Designing a minibinder for an elongation factor EFG domain-containing protein

The target is an elongation factor EFG domain-containing protein from the Terrabacteria group.

Target sequence: MSFEIASIQALKQGLKDAQPVLLEPVVSLHVKVPDSYTGEVISDLNVKRGRILGMTPDDGITQIDAEVPLAEIQRYAQDLRSVSHGKGTYTLEFNHYDQVPPNLEVKIIEDAKRDKLEEAA

Starting binder sequence: SSSRAAAERARELAYRALHEAFQALLRMIADMEESGDDSEEQEEMVERLQQGMLREFRAMQIEIAEAERQ

The predicted pose of the binder on its target:
């Protein structure tokens, strides 16, 4: 209940503060991998605009906690399997909304306009 | 002023509904991954659902922004 209200206020704030601006969902991502794959997982998350919050080793397995835009992890099951050679698992939950970078915003808007024109044709 | 307020409230309700559906989808994805019973078919379905939700979220924002410019 209160979490929902805070999320809606974040959306309203983004729409008012930087008009016209698009927001994107950011998720909390929790990855468990053998210690030897930690570097490769972190490198992959950095390419995905991820923000590494911390790492917690536990008996040969490290949990990596990060915040990552949902747009960057649309195929994360495949990506994680590749970089961890099938040994990694993950969970995710919603965290907050952030402003889409301006260069991506332009592309998203142009793609949406093109999609509408194709449907009308 | 009252029509503007009504439009803003309708916009808030639309975002709330989309946000709730989005959270429900994310929870379903998390449950499927945690179960460890992932087939490639389940992974493809999850990916399609995520892509569809993101597309709808973006489309809603663009429509609202264009309506406000009028």
């Amino acid at each position: 209940m209160s979490f929902e209200i805070a999320s809606i206020q974040a959306l309203k704030q983004g729409l008012k503060d930087a008009q016209p601006v698009l927001l994107e969902p950011v998720v909390s991502l929790h990855v468990k991998v053998p210690d030897s794959y930690t570097g490769e997982v972190i490198s992959d998350l950095n390419v995905k605009r991820g923000r590494i919050l911390g790492m917690t080793p536990d008996d040969g397995i490290t949990q990596i906690d990060a915040e990552v835009p949902l747009a960057e992890i649309q195929r994360y099951a495949q990506d994680l399997r590749s970089v961890s050679h099938g040994k990694g698992t993950y969970t995710l939950e919603f965290n907050h909304y952030d402003q889409v970078p301006p260069n991506l915003e332009v592309k998203i808007i142009e793609d949406a306009k093109r999609d509408k024109l194709e449907e009308a044709a | 002023s009252s029509s503007r307020a009504a439009a803003e409230r309708a916009r808030e309700l639309a975002y709330r509904a989309l946000h709730e559906a989005f959270q429900a989808l994310l929870r379903m994805i998390a449950d499927m991954e945690e179960s460890g019973d992932d087939s490639e078919e389940q992974e493809e379905m999850v990916e399609r659902l995520q892509q569809g939700m993101l597309r709808e979220f973006r489309a809603m924002q663009i429509e609202i922004a264009e309506a406000e410019r009028q």

All structures and binding outcomes here are computed predictions, not measurements.

Should H to R at binder position 19 be considered a gain-of-binding substitution? No, it is predicted to lose binding. In the parent, the best design so far, H19 on the first helix rests against target F94 and hydrogen bonds to target Y97. The variant cannot be placed reliably, perhaps because a long, charged arginine cannot reproduce the fit of the compact ring.

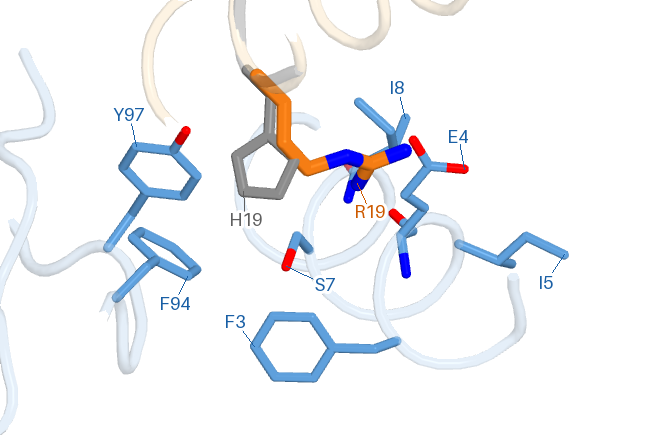
H to R at position 19, overlaid on the parent's pose near target F94 and Y97, with the old side chain gray, the new one orange and target residues blue. Each close-up shows one of several predicted models, with close polar atoms joined by dashes; a bond that most other predictions lack is treated as absent in the text.

Do L to V at position 26 and L to T at position 54 together strengthen, weaken or preserve binding? They weaken it, by this estimate. Binder L26 lies against target strand residues V27, L92, E93 and F94, while L54, on the second helix, meets target P25 and A71. No dependable arrangement emerges for the variant. Both replacements are shorter and less suited to helices, but either could be responsible.

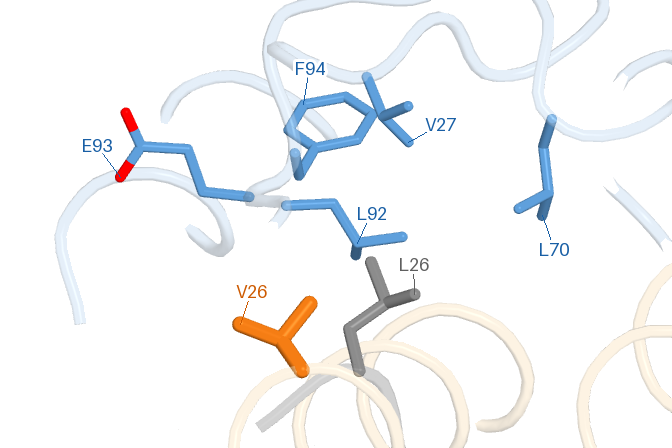
L to V at position 26, with target V27, L92, E93 and F94.

What happens to binding with H to I at position 19 and E to I at position 43? Predicted binding decreases. Isoleucine can supply neither the hydrogen bond from binder H19 to target Y97 nor the salt bridge from binder E43, on the second helix, to target R81. The variant's placement is uncertain, and the two effects cannot be separated.

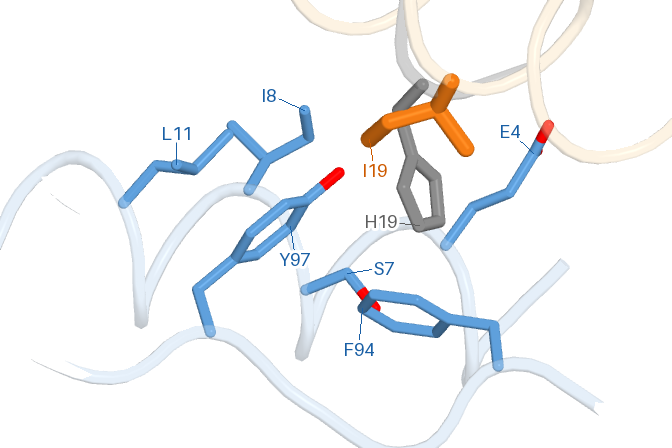
H to I at position 19, overlaid on the parent's pose near target F94 and Y97.

Does F to Y at position 22 hurt binding? Yes, the prediction is that it does. Binder F22, on the first helix, sits among target P25, L70 and F94, and the tyrosine version finds no convincing fit. This nonpolar patch may offer the added hydroxyl neither room nor a partner.

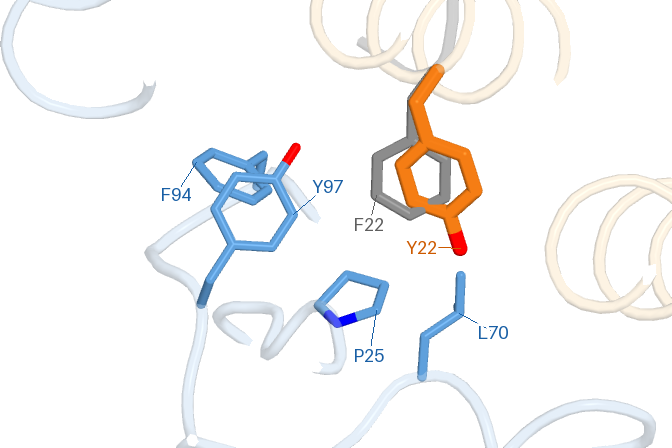
F to Y at position 22, overlaid on the parent's pose near target P25, L70 and F94.

With F to Q at position 22, does the binder become less sticky? Yes, it is modelled as less sticky, again without a trustworthy placement. Glutamine trades the ring for a flexible, polar side chain. Together with the tyrosine result, this suggests that the patch around target L70 prefers a wholly nonpolar partner.

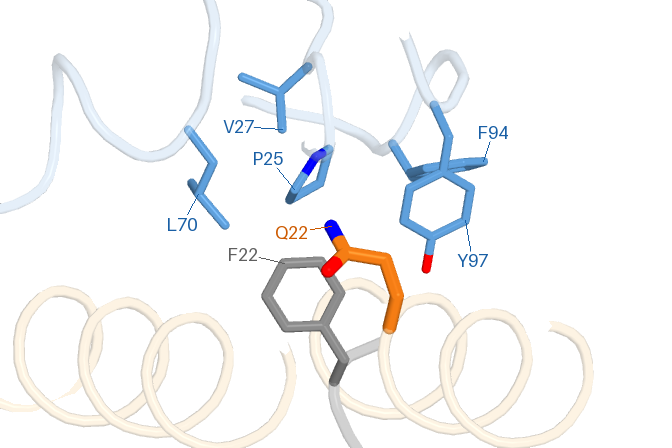
F to Q at position 22, with target P25, L70 and F94.

Do F to Y at position 57 and E to D at position 66 make a gain-of-binding design? No, it loses predicted binding, and where it would sit is unclear. On the binder's second helix, F57 contacts target P25 and Y97, whereas E66 has no lasting contact. Burying a hydroxyl could be costly, but aspartate might also weaken the helix.

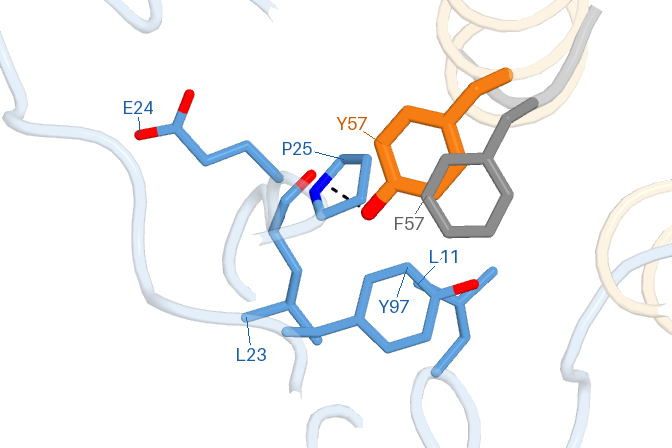
F to Y at position 57, with target P25 and Y97.

What is the best estimate for F to G at position 57 with Q to M at position 61? Binding is expected to weaken. Glycine removes the ring that meets target P25 and Y97. Methionine lacks the amide with which binder Q61, lying against target L22 and L23, hydrogen bonds to the L23 backbone. Either loss might explain why no reliable complex emerges.

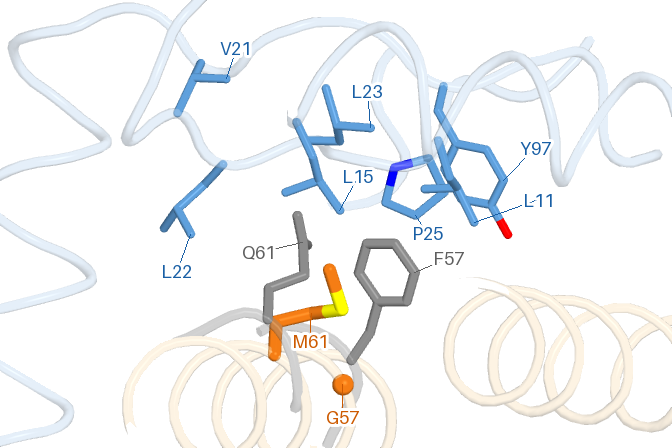
Q to M at position 61 and F to G at position 57, overlaid on the parent's pose near target L22, L23, P25 and Y97.

Suppose we introduce I to M at position 62: what happens? Computed binding decreases. Binder I62, late in the second helix, touches I109 on a target helix, and the variant has no well-defined placement. Methionine is also nonpolar, so the branched shape may matter, though the contacts do not settle this.

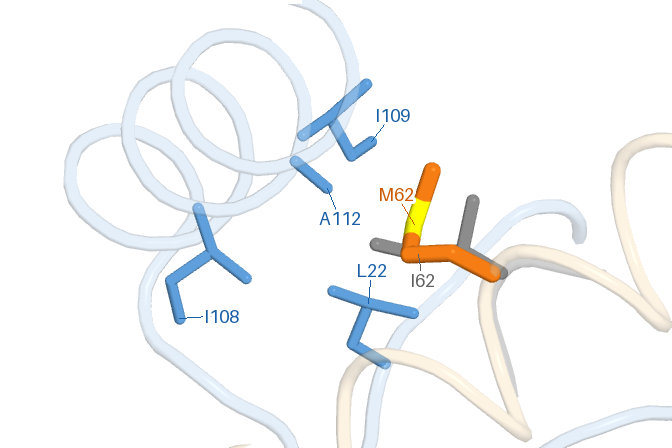
I to M at position 62, overlaid on the parent's pose near target L22, I108 and I109.

Does R to Y at position 58 hurt binding? No, it is predicted to help. On the binder's second helix, R58 touches target I108, while Y58 lies against both I108 and E24, plausibly because a ring offers a broader, firmer surface. The binder also shifts: its I29 reaches target Y90 and L92, and its Q50 hydrogen bonds to the backbone of target L70, although some other contacts lapse. This design becomes the parent.

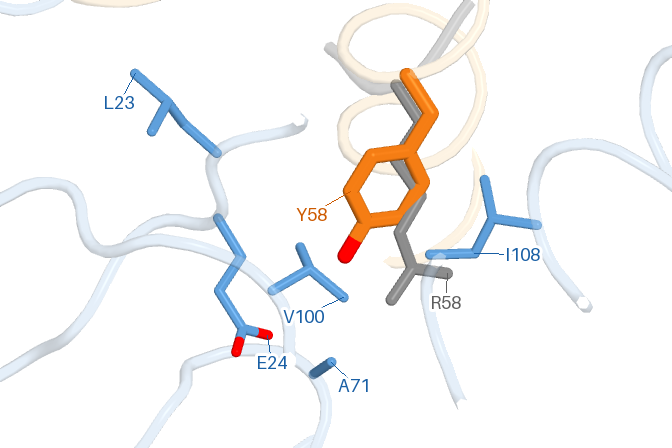
R to Y at position 58, with target E24 and I108.

Does L to M at position 26 make the binder less sticky? Yes, less sticky in the model. Methionine keeps leucine's contacts with target L92 and E93 but gives up V27 and F94. The binder's first helix also loses its hydrogen bond to target Y97 and its hold on Y90, despite gains on the second helix. Leucine's branched tip may seat the first helix better, and L26 stays.

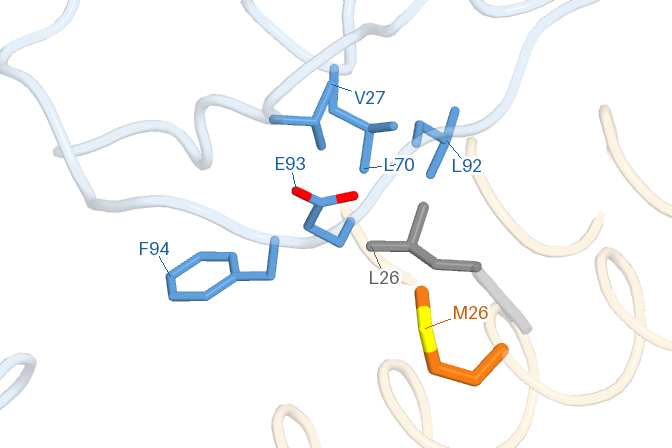
L to M at position 26, with target V27, L92, E93 and F94.

Should Q to I at position 50 count as a gain of binding? Yes, it gains predicted binding. On the binder's second helix, isoleucine gives up glutamine's hydrogen bond to the backbone of target L70 but still lies against L70 and Q74. Nearby, binder E43 picks up target A77 and Q78, and binder E47 picks up Q74. Nonpolar contact seems worth more here than the hydrogen bond, and I50 joins Y58 in the parent.

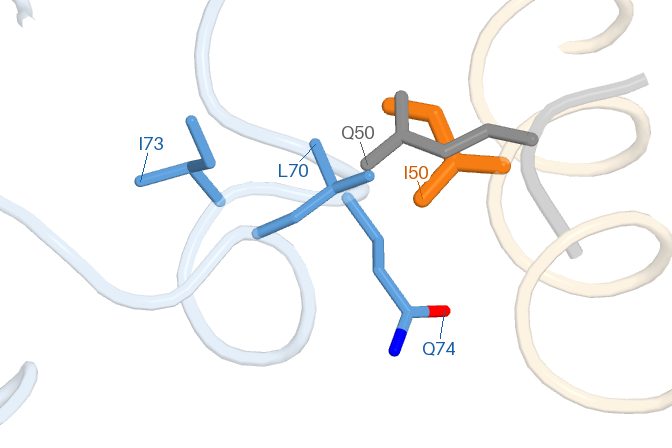
Q to I at position 50, with target L70, I73 and Q74.

Do E to Q at position 47 and F to W at position 57 strengthen, weaken or preserve binding? They roughly preserve it, by this estimate. Binder Q47 replaces a salt bridge to target loop residue R75 with a hydrogen bond. Binder W57 keeps target Y97 and hydrogen bonds to the L23 backbone, but no longer rests on L23 or P25. Both could be tolerated, or their effects could cancel. The parent is unchanged.

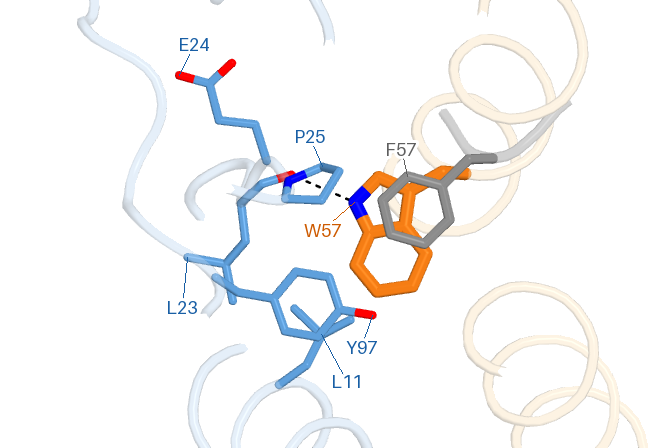
F to W at position 57, with target L23, P25 and Y97.

What happens with L to F at position 18 and Q to N at position 51? Predicted binding increases. Binder L18, on the first helix, makes no persistent contact, whereas F18 reaches target P25, L70, F94 and Y97. Binder F22 trades target P25 for V27 and L92, and binder N51 keeps glutamine's hydrogen bond to target Q74. The new ring is a tempting explanation, but the substitutions arrive together. Both carry forward.

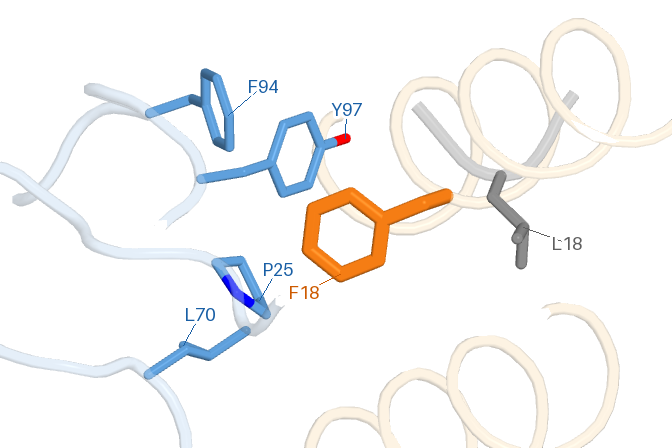
L to F at position 18, with target P25, L70, F94 and Y97.

Does F to I at position 18 then hurt binding? No, modelled binding is essentially unchanged. Isoleucine loses the ring's contacts, while binder E12 forms a salt bridge with target K12 and binder Y15 moves from target Y97 to L11 and L15. These may compensate, and the result cautions against crediting the previous gain to the ring alone. The parent keeps F18.

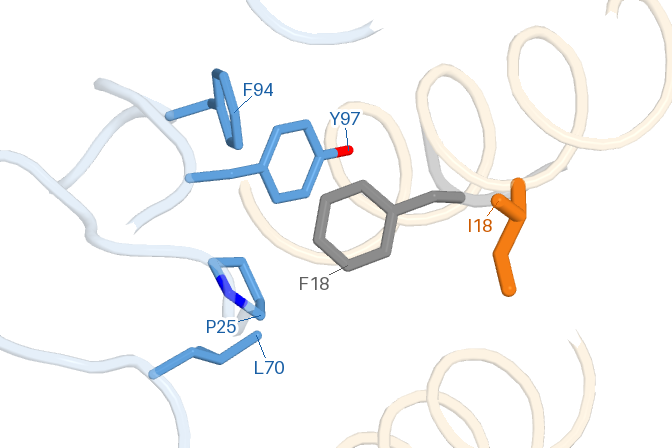
F to I at position 18, with target P25, L70, F94 and Y97.

With Y to R at position 15, does the binder become less sticky? No, it is predicted to become stickier. On the binder's first helix, both residues lie against target Y97, but R15 adds a hydrogen bond involving the backbone. That may outweigh the contacts lost between binder F18 and target F94, and between binder F22 and target L92. R15 enters the parent.

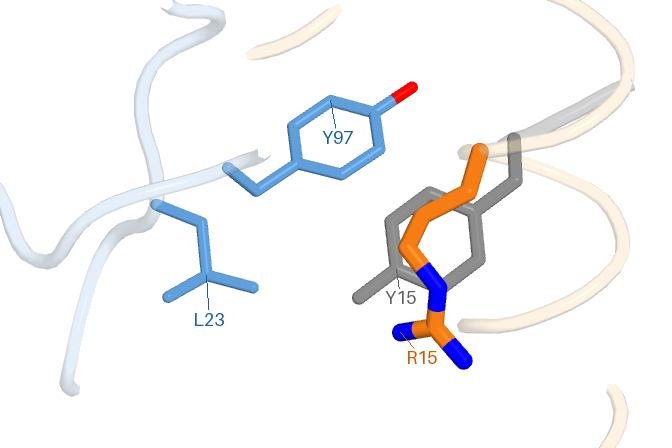
Y to R at position 15, with target L23 and Y97.

Is E to D at position 40 a gain-of-binding substitution? No, it is about neutral in the prediction. Binder E40, on the second helix, has no consistent contact, and D40 only grazes target R81. Keeping the same charge at the edge of the interface probably changes little, and the parent keeps E40.

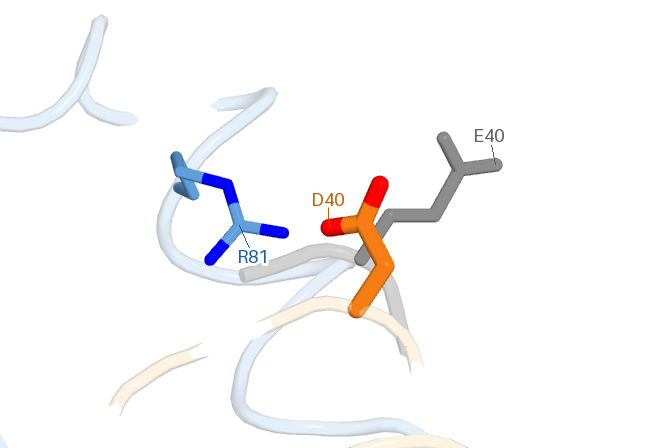
E to D at position 40, with target R81.

The best design overall combines R15, F18, I50, N51 and Y58. It is predicted to bind far better than the start, with a confidently modelled interface.

Final binder sequence: SSSRAAAERARELARRAFHEAFQALLRMIADMEESGDDSEEQEEMVERLINGMLREFYAMQIEIAEAERQ

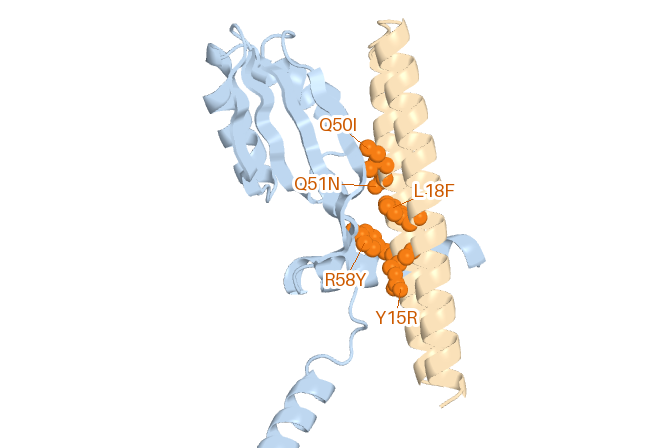
The final complex, with the target pale blue, the binder pale orange and side chains that differ from the start as orange spheres.

The predictions favor a nonpolar core over target P25, L70, L92, F94 and Y97, supplied by binder F22, L26, I50, L54 and F57. Position 18 can add a ring, though isoleucine does about as well. Toward target I108 and I109, they favor tyrosine at binder position 58 and isoleucine at 62.

Around that core, the predictions favor arginine at 15 against target Y97 and histidine at 19 against target F94. The best design also keeps binder Q61 bonded to the target's L23 backbone, and pairs binder E43, E47 and R55 with target R81, R75 and D115, though none of these is tested alone.

The clearest things to avoid are polar groups at binder position 22, arginine at 19, and methionine at 26 or 62. Smaller residues at 26, 54 and 57, and tyrosine at 57, are also suspect, but their predicted losses come only from paired substitutions.